Designing a minibinder against Stage V sporulation protein S

Our target is Stage V sporulation protein S, from Bacillota.

Target sequence: MEVLKVSAKSTPNSVAGALAGVIRERGAAEIQAIGAGALNQSIKAIAIARGLSPQVELTSFVSQPLQIFKLRVKNEQR

Starting binder sequence: PSPEIYEEVFDVLDEIADAREDPERARELKRRLRALLSRLSDEQLEAELDFGRALLRLLGSPPEAAIQASTLIEAVQAVRRARRGQ

This is the structural model for those sequences.
Amino acid sequence: MEVLKVSAKSTPNSVAGALAGVIRERGAAEIQAIGAGALNQSIKAIAIARGLSPQVELTSFVSQPLQIFKLRVKNEQR
Amino acid sequence: PSPEIYEEVFDVLDEIADAREDPERARELKRRLRALLSRLSDEQLEAELDFGRALLRLLGSPPEAAIQASTLIEAVQAVRRARRGQ
């Protein structure tokens, strides 16, 4: 699974482009974020990616200690 | 619609979360949220509703994300009701 690391300073548009590219090539991606700010940028990036490719779907969320968040996103075929 | 609308929707959701101690600003921001969502098609609104429900189901423990998801869901449903019940 390809992993994208997101920070509070990440640009949601850039992350969304990278996310869409990974999903196109691999079918799925995992976002790792540390802290609430990074989590927020990750949610924005997923929303933008869904606007670009409506088949993109958030499929799982794992909250770990030390505010570590893992979000899995995949291309959902209908 | 262009990807910029979706980024702006979530920027407004952030501002609503930041305005939790300012109810008058929160109301203004919620009006803006509905105005942005009113520019989406019915299909796009359904997709936003699905995304908000996924956020709430998956992210319900972090309180900030749950509030944003509930606010998004409420706003989408308000726009859909206005379109059906004009």
């Amino acid at each position: 699974m390809e992993v994208l690391k997101v920070s509070a300073k990440s640009t949601p548009n850039s992350v969304a482009g990278a996310l869409a590219g990974v999903i196109r090539e691999r079918g799925a991606a995992e976002i790792q974020a540390i802290g609430a700010g990074a989590l927020n940028q990750s949610i924005k990036a997923i929303a933008i990616a869904r606007g670009l490719s409506p088949q993109v779907e958030l499929t799982s969320f794992v909250s770990q200690p030390l505010q570590i968040f893992k979000l899995r996103v995949k291309n959902e075929q209908r | 619609p262009s990807p910029e609308i979706y980024e702006e929707v979530f920027d407004v959701l952030d501002e609503i979360a930041d305005a939790r101690e300012d109810p008058e600003r929160a109301r203004e921001l919620k009006r803006r949220l509905r105005a942005l969502l009113s520019r989406l098609s019915d299909e796009q609104l359904e997709a936003e509703l699905d995304f908000g429900r996924a956020l709430l189901r998956l992210l319900g423990s972090p309180p900030e994300a749950a509030i944003q998801a509930s606010t998004l869901i409420e706003a989408v449903q308000a726009v859909r009701r206005a379109r059906r019940g004009q």

Every structure and binding effect we discuss is a computational prediction, and none has been measured in a laboratory.

We begin with F10Y, which adds a hydroxyl to Phe10 in the binder's first helix. The starting design has no reliable docked position, so we cannot say what Phe10 touches. Predicted affinity for the variant is similar to that of the start. Its placement is just as uncertain, and the start remains the running best.

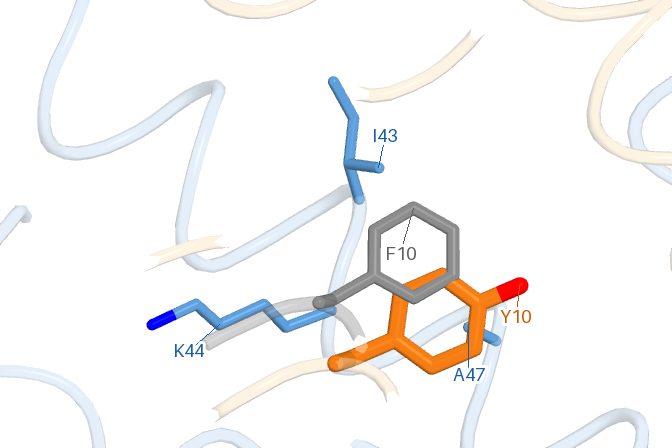
F10Y beside target Ile43, Lys44 and Ala47, with the old side chain gray, the new one orange and target residues blue. Throughout, dashed lines are the polar contacts of just the one model drawn; the text goes by what most predictions agree on, which may be fewer bonds.

In the same helix, D11Q replaces Asp11, whose partners are unknown, with a neutral amide. The binder is expected to grip the target more loosely than the running best does. The lost charge may matter, but without a dependable complex that is a guess.

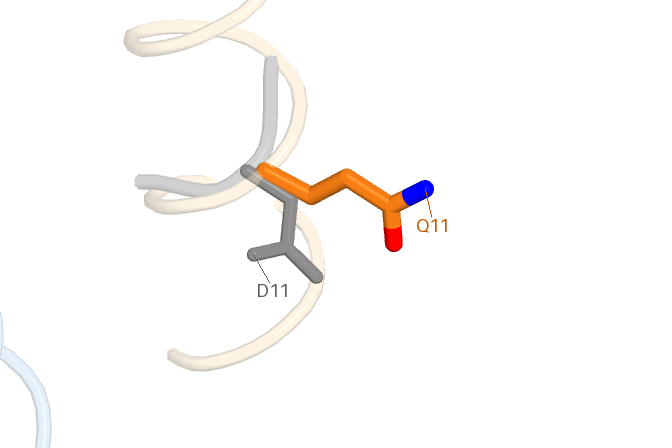
D11Q, with the old binder laid onto the new pose and no target residue close enough to draw.

P3S swaps rigid Pro3, near the start of that helix and with no established contacts, for a small polar residue. The modelled interface is plausibly less stable. The binder still has no trustworthy placement, so the cause stays open.

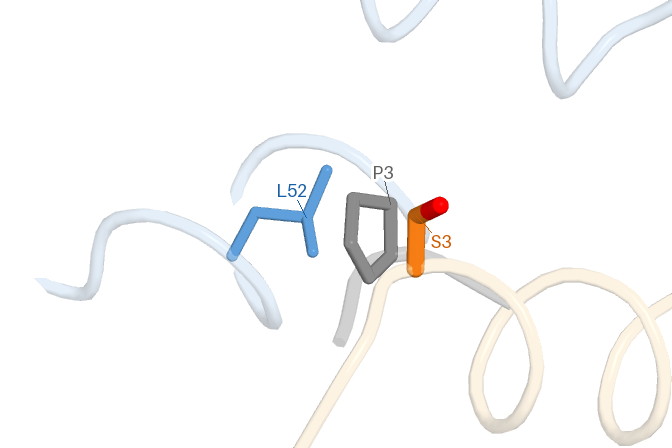
P3S near target Leu52, with the old binder laid onto the new pose.

Back at binder Phe10, F10M trades the ring for a flexible hydrophobic chain. The prediction is that this leaves the binder binding less tightly. We have no contacts to compare, but since tyrosine is tolerated, the position may prefer an aromatic ring.

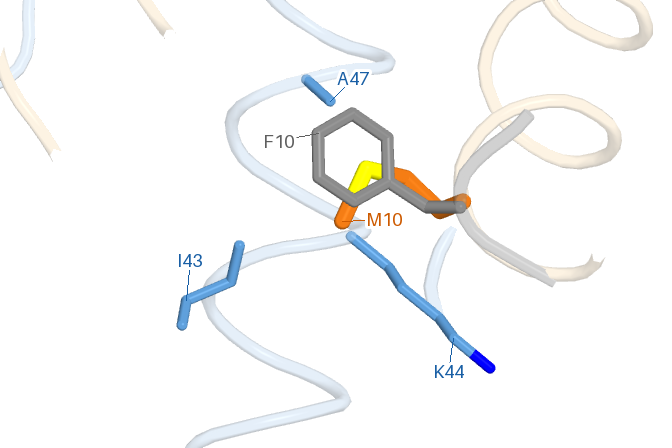
F10M with target Ile43, Lys44 and Ala47.

Now to the binder's third helix, where L59W puts a bulky indole in place of Leu59, whose contacts are unresolved. Computed affinity is lower than for the running best. Tryptophan could be too large, though the docking is too uncertain to show a clash.

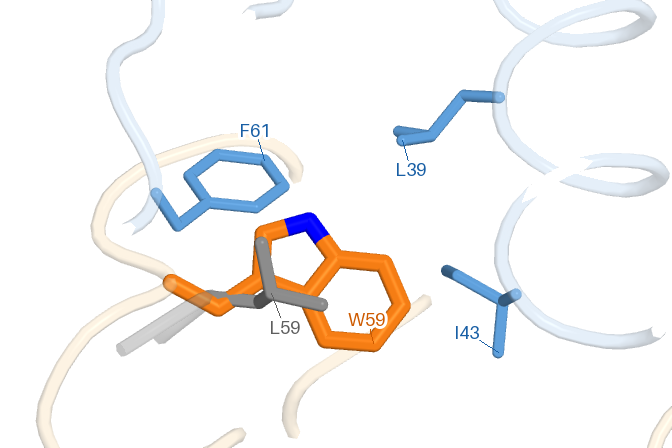
L59W with target Leu39, Ile43 and Phe61.

Next door, L58Y makes binder Leu58 aromatic, again with no known partners to begin from. We expect a looser grip on the target. No convincing complex emerges to explain it.

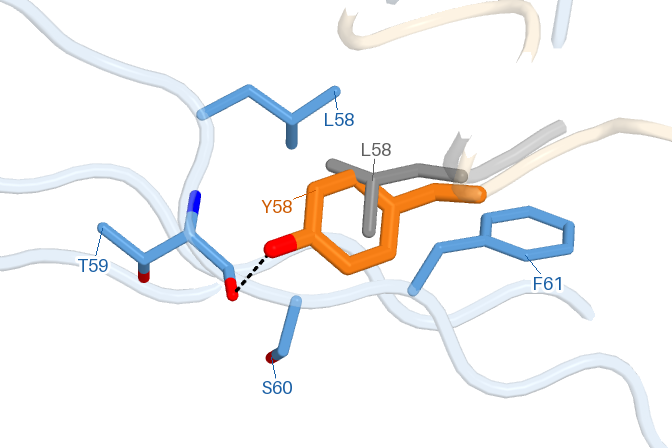
L58Y with target Leu58, Thr59, Ser60 and Phe61.

A turn earlier in the helix, L55F enlarges binder Leu55, whose contacts are also undefined. The interface is predicted to be less stable. Both residues are hydrophobic, so shape may be the issue, but the placement remains in doubt.

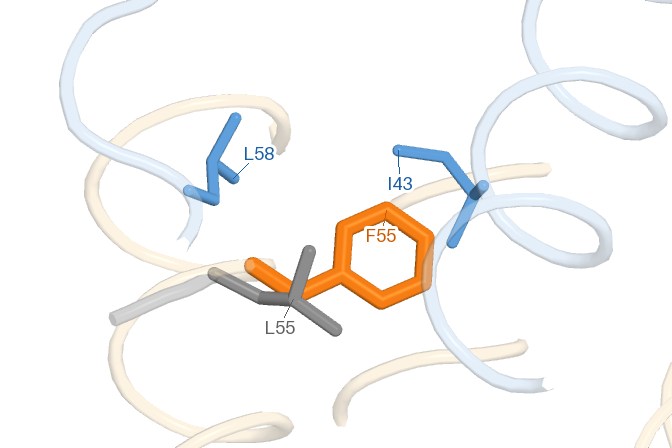
L55F with target Ile43 and Leu58.

L58E returns to binder Leu58 and introduces a negative charge. In the model, this probably leaves the binder binding less tightly. Burying a carboxylate is generally costly, although we cannot tell whether this one is buried.

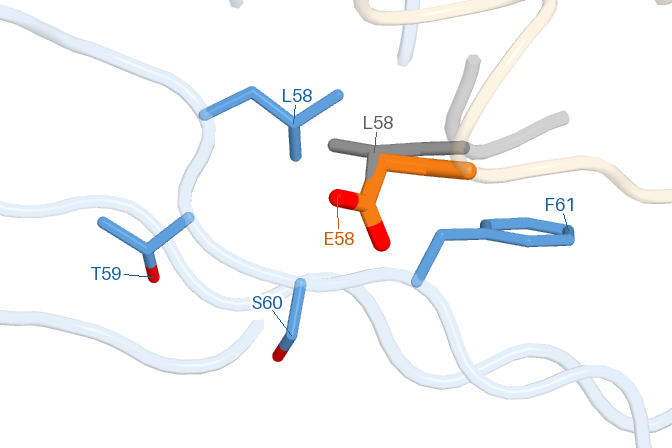
L58E with target Leu58, Thr59, Ser60 and Phe61.

A47Y puts a large ring on the third helix in place of little Ala47, which has no assigned partner. Predicted affinity falls below the running best. Again there are no reliable contacts to tell us why.

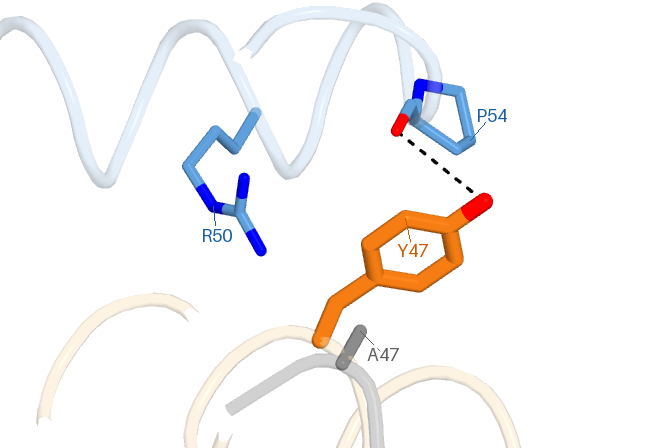
A47Y with target Arg50 and Pro54.

F51L takes a ring away from that helix, at Phe51, whose contacts we cannot yet see. The binder is expected to hold the target more loosely. A smaller hydrophobic surface is a possible cause, with the docking still unsettled.

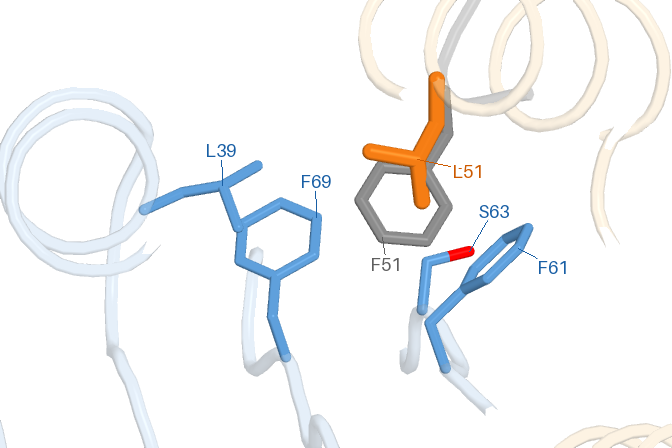
F51L near target Leu39, Phe61, Ser63 and Phe69, with the old binder laid onto the new pose.

L58Q tests a neutral polar side chain at binder Leu58. The computed interface is plausibly less stable, and still poorly defined. Tyrosine, glutamate and glutamine all fall short here, which suggests a preference for an aliphatic side chain.

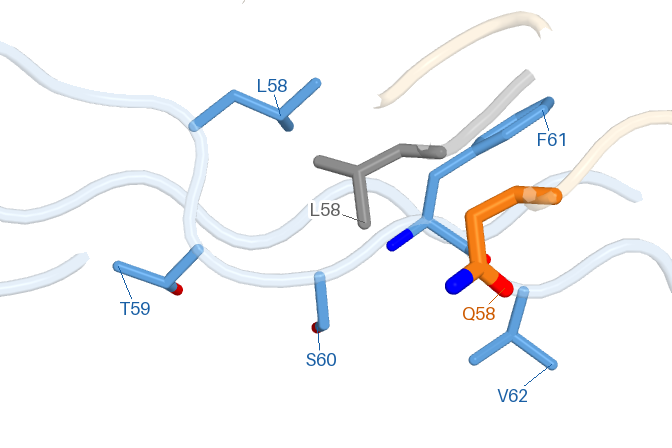
L58Q with target Leu58, Thr59, Ser60, Phe61 and Val62.

D14E lengthens Asp14, in the binder's first helix, by one methylene; its partners too are unknown. The prediction is tighter binding, and now we have a credible complex. Glu14 hydrogen bonds to target Asn40, forms a salt bridge with target Lys44, and rests against both. The charge is unchanged, so extra reach probably makes the difference. This variant becomes the running best.

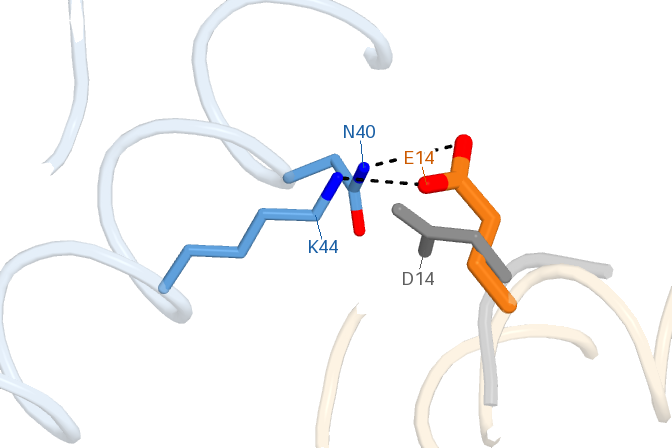
D14E with target Asn40 and Lys44.

On that background, E7L replaces Glu7 in the first helix, which lies against target Ile48. Predicted affinity is higher. Leu7 keeps that contact and adds target Pro12 and Lys44. A hydrophobic side chain likely suits proline, isoleucine and the carbon stem of lysine better than a carboxylate does. We carry E7L forward.

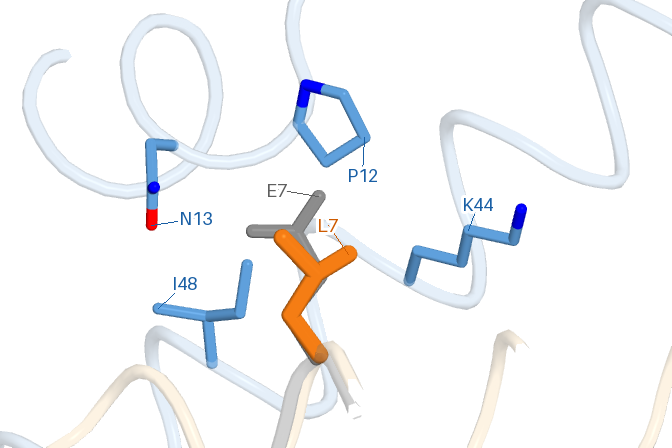
E7L with target Pro12, Asn13, Lys44 and Ile48.

D11E lengthens binder Asp11, which now forms a salt bridge with target Lys44. The binder is expected to grip about as tightly as the running best does. Glu11 touches the lysine but loses the bridge, so extra length apparently offers no advantage here. We keep aspartate.

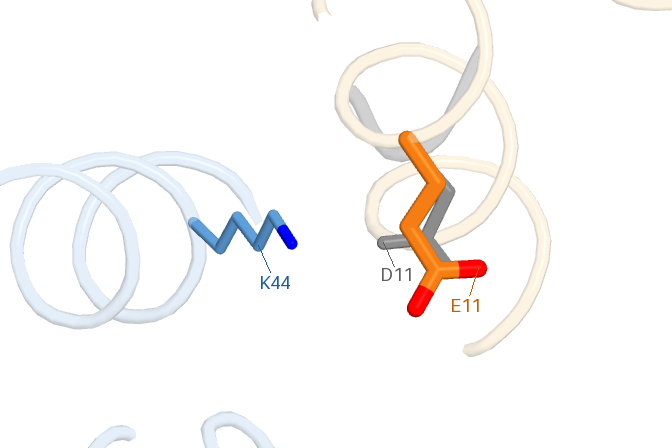
D11E with target Lys44.

A47S adds a hydroxyl to Ala47 in the third helix, whose backbone hydrogen bonds to target Arg50. The modelled interface is plausibly far more stable. Ser47 retains the backbone bond and adds a side-chain hydrogen bond to the same arginine, while binder Gln68 loses its bond to target Asn40. The hydroxyl may secure the helix against Arg50, though that alone may not explain so large a gain. This is our new running best.

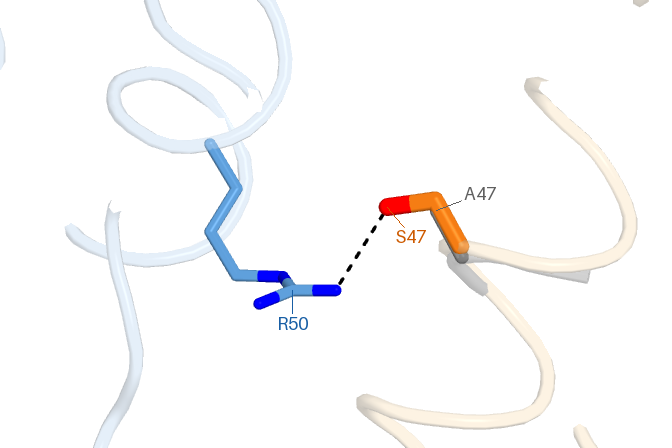
A47S with target Arg50.

P62I changes Pro62, in the loop after the binder's third helix, which makes no consistent contact with the target. This is predicted to leave the binder binding more tightly. Ile62 settles against target Leu39, Phe61 and Phe69, probably covering a hydrophobic patch that proline left unused. The mutation joins the running best.

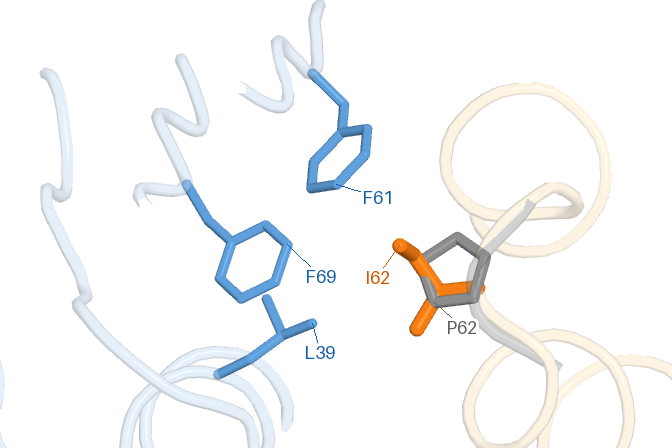
P62I with target Leu39, Phe61 and Phe69.

S47H places an imidazole at binder Ser47, which bonds to target Arg50 through both backbone and side chain. Computed affinity is similar to the running best. His47 preserves those bonds, leans on target Arg50 and Pro54, and hydrogen bonds to the Pro54 backbone. The shared bonding to arginine may be what counts, since the added contacts bring no clear gain. Serine stays.

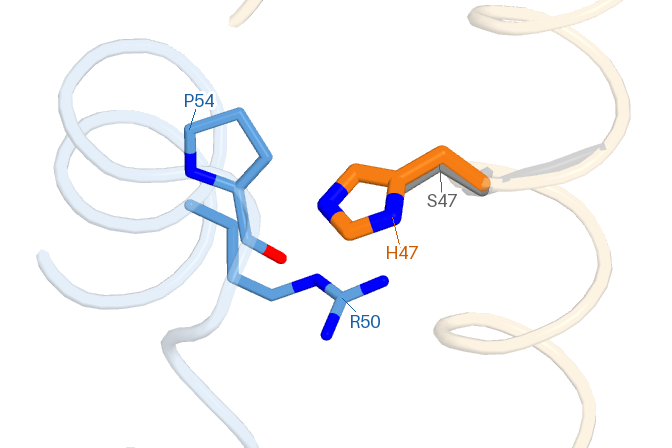
S47H with target Arg50 and Pro54.

L59I moves the side-chain branch of binder Leu59, which sits against target Leu39, Ile43 and Phe61. We expect about the same grip. Ile59 exchanges target Leu39 for target Leu58, while binder Phe51 loses its own contact with that Leu58. The packing seems merely redistributed, and we keep leucine.

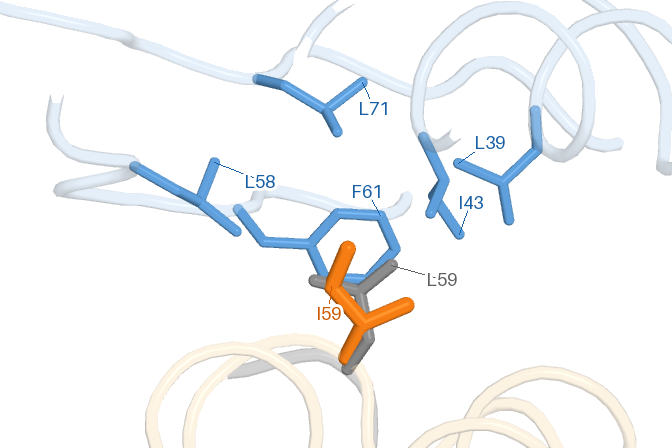
L59I with target Leu39, Ile43, Leu58, Phe61 and Leu71.

P3I replaces binder Pro3, which now touches target Leu52. The predicted interface is plausibly as stable as before. Ile3 touches target Gly51 as well as Leu52. With serine faring worse earlier, a nonpolar contact may be all this position needs. Proline stays.

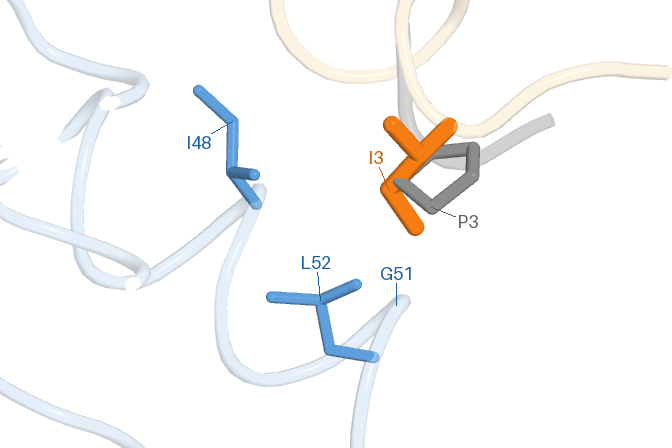
P3I with target Ile48, Gly51 and Leu52.

The best design overall therefore combines D14E, E7L, A47S and P62I. It is predicted to bind far better than the start, with a confidently modelled interface.

Final binder sequence: PSPEIYLEVFDVLEEIADAREDPERARELKRRLRALLSRLSDEQLESELDFGRALLRLLGSIPEAAIQASTLIEAVQAVRRARRGQ

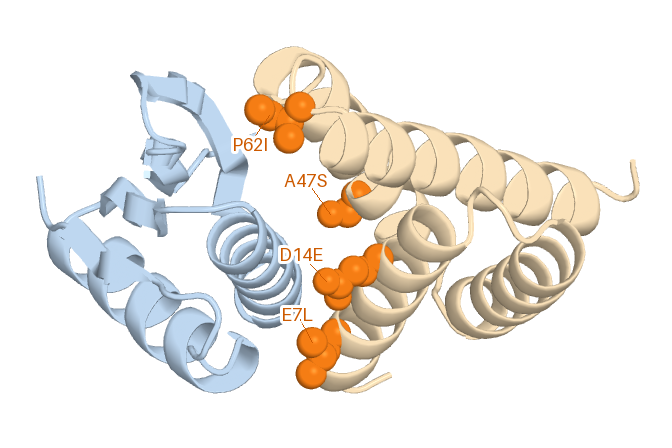
The final complex, with the target pale blue, the binder pale orange and the side chains that differ from the start as orange spheres.

So what does this target want? The predictions favor a broad hydrophobic face. From the binder's first helix, Pro3 meets target Leu52, Tyr6 meets Ala47 and Gly51, aliphatic Leu7 meets Pro12, Lys44 and Ile48, and aromatic Phe10 meets Ile43 and Ala47. From the third helix, Phe51 covers target Ile46, Ala47, Arg50 and Leu58, Leu55 meets Ile43, and binder Leu58 lies along the target strand from Leu58 to Ser60. Medium-sized aliphatic residues at binder positions 59 and 62 share the target patch formed by Leu39, Ile43, Phe61 and Phe69.

Around that face, the predictions favor well-placed polar partners: glutamate at binder position 14 for target Asn40 and Lys44, an acid at 11 near Lys44, and serine or histidine at 47 for Arg50. Binder Glu4 also bonds to target Asn13, and binder Asp50 pairs with target Arg78, though neither is varied here.

They argue against larger aromatics at binder positions 47, 55, 58 and 59, polar replacements at 3 and 58, losing the ring at 10 or 51, and neutralizing 11. Hold those warnings more lightly, because they all come from variants whose docking is uncertain.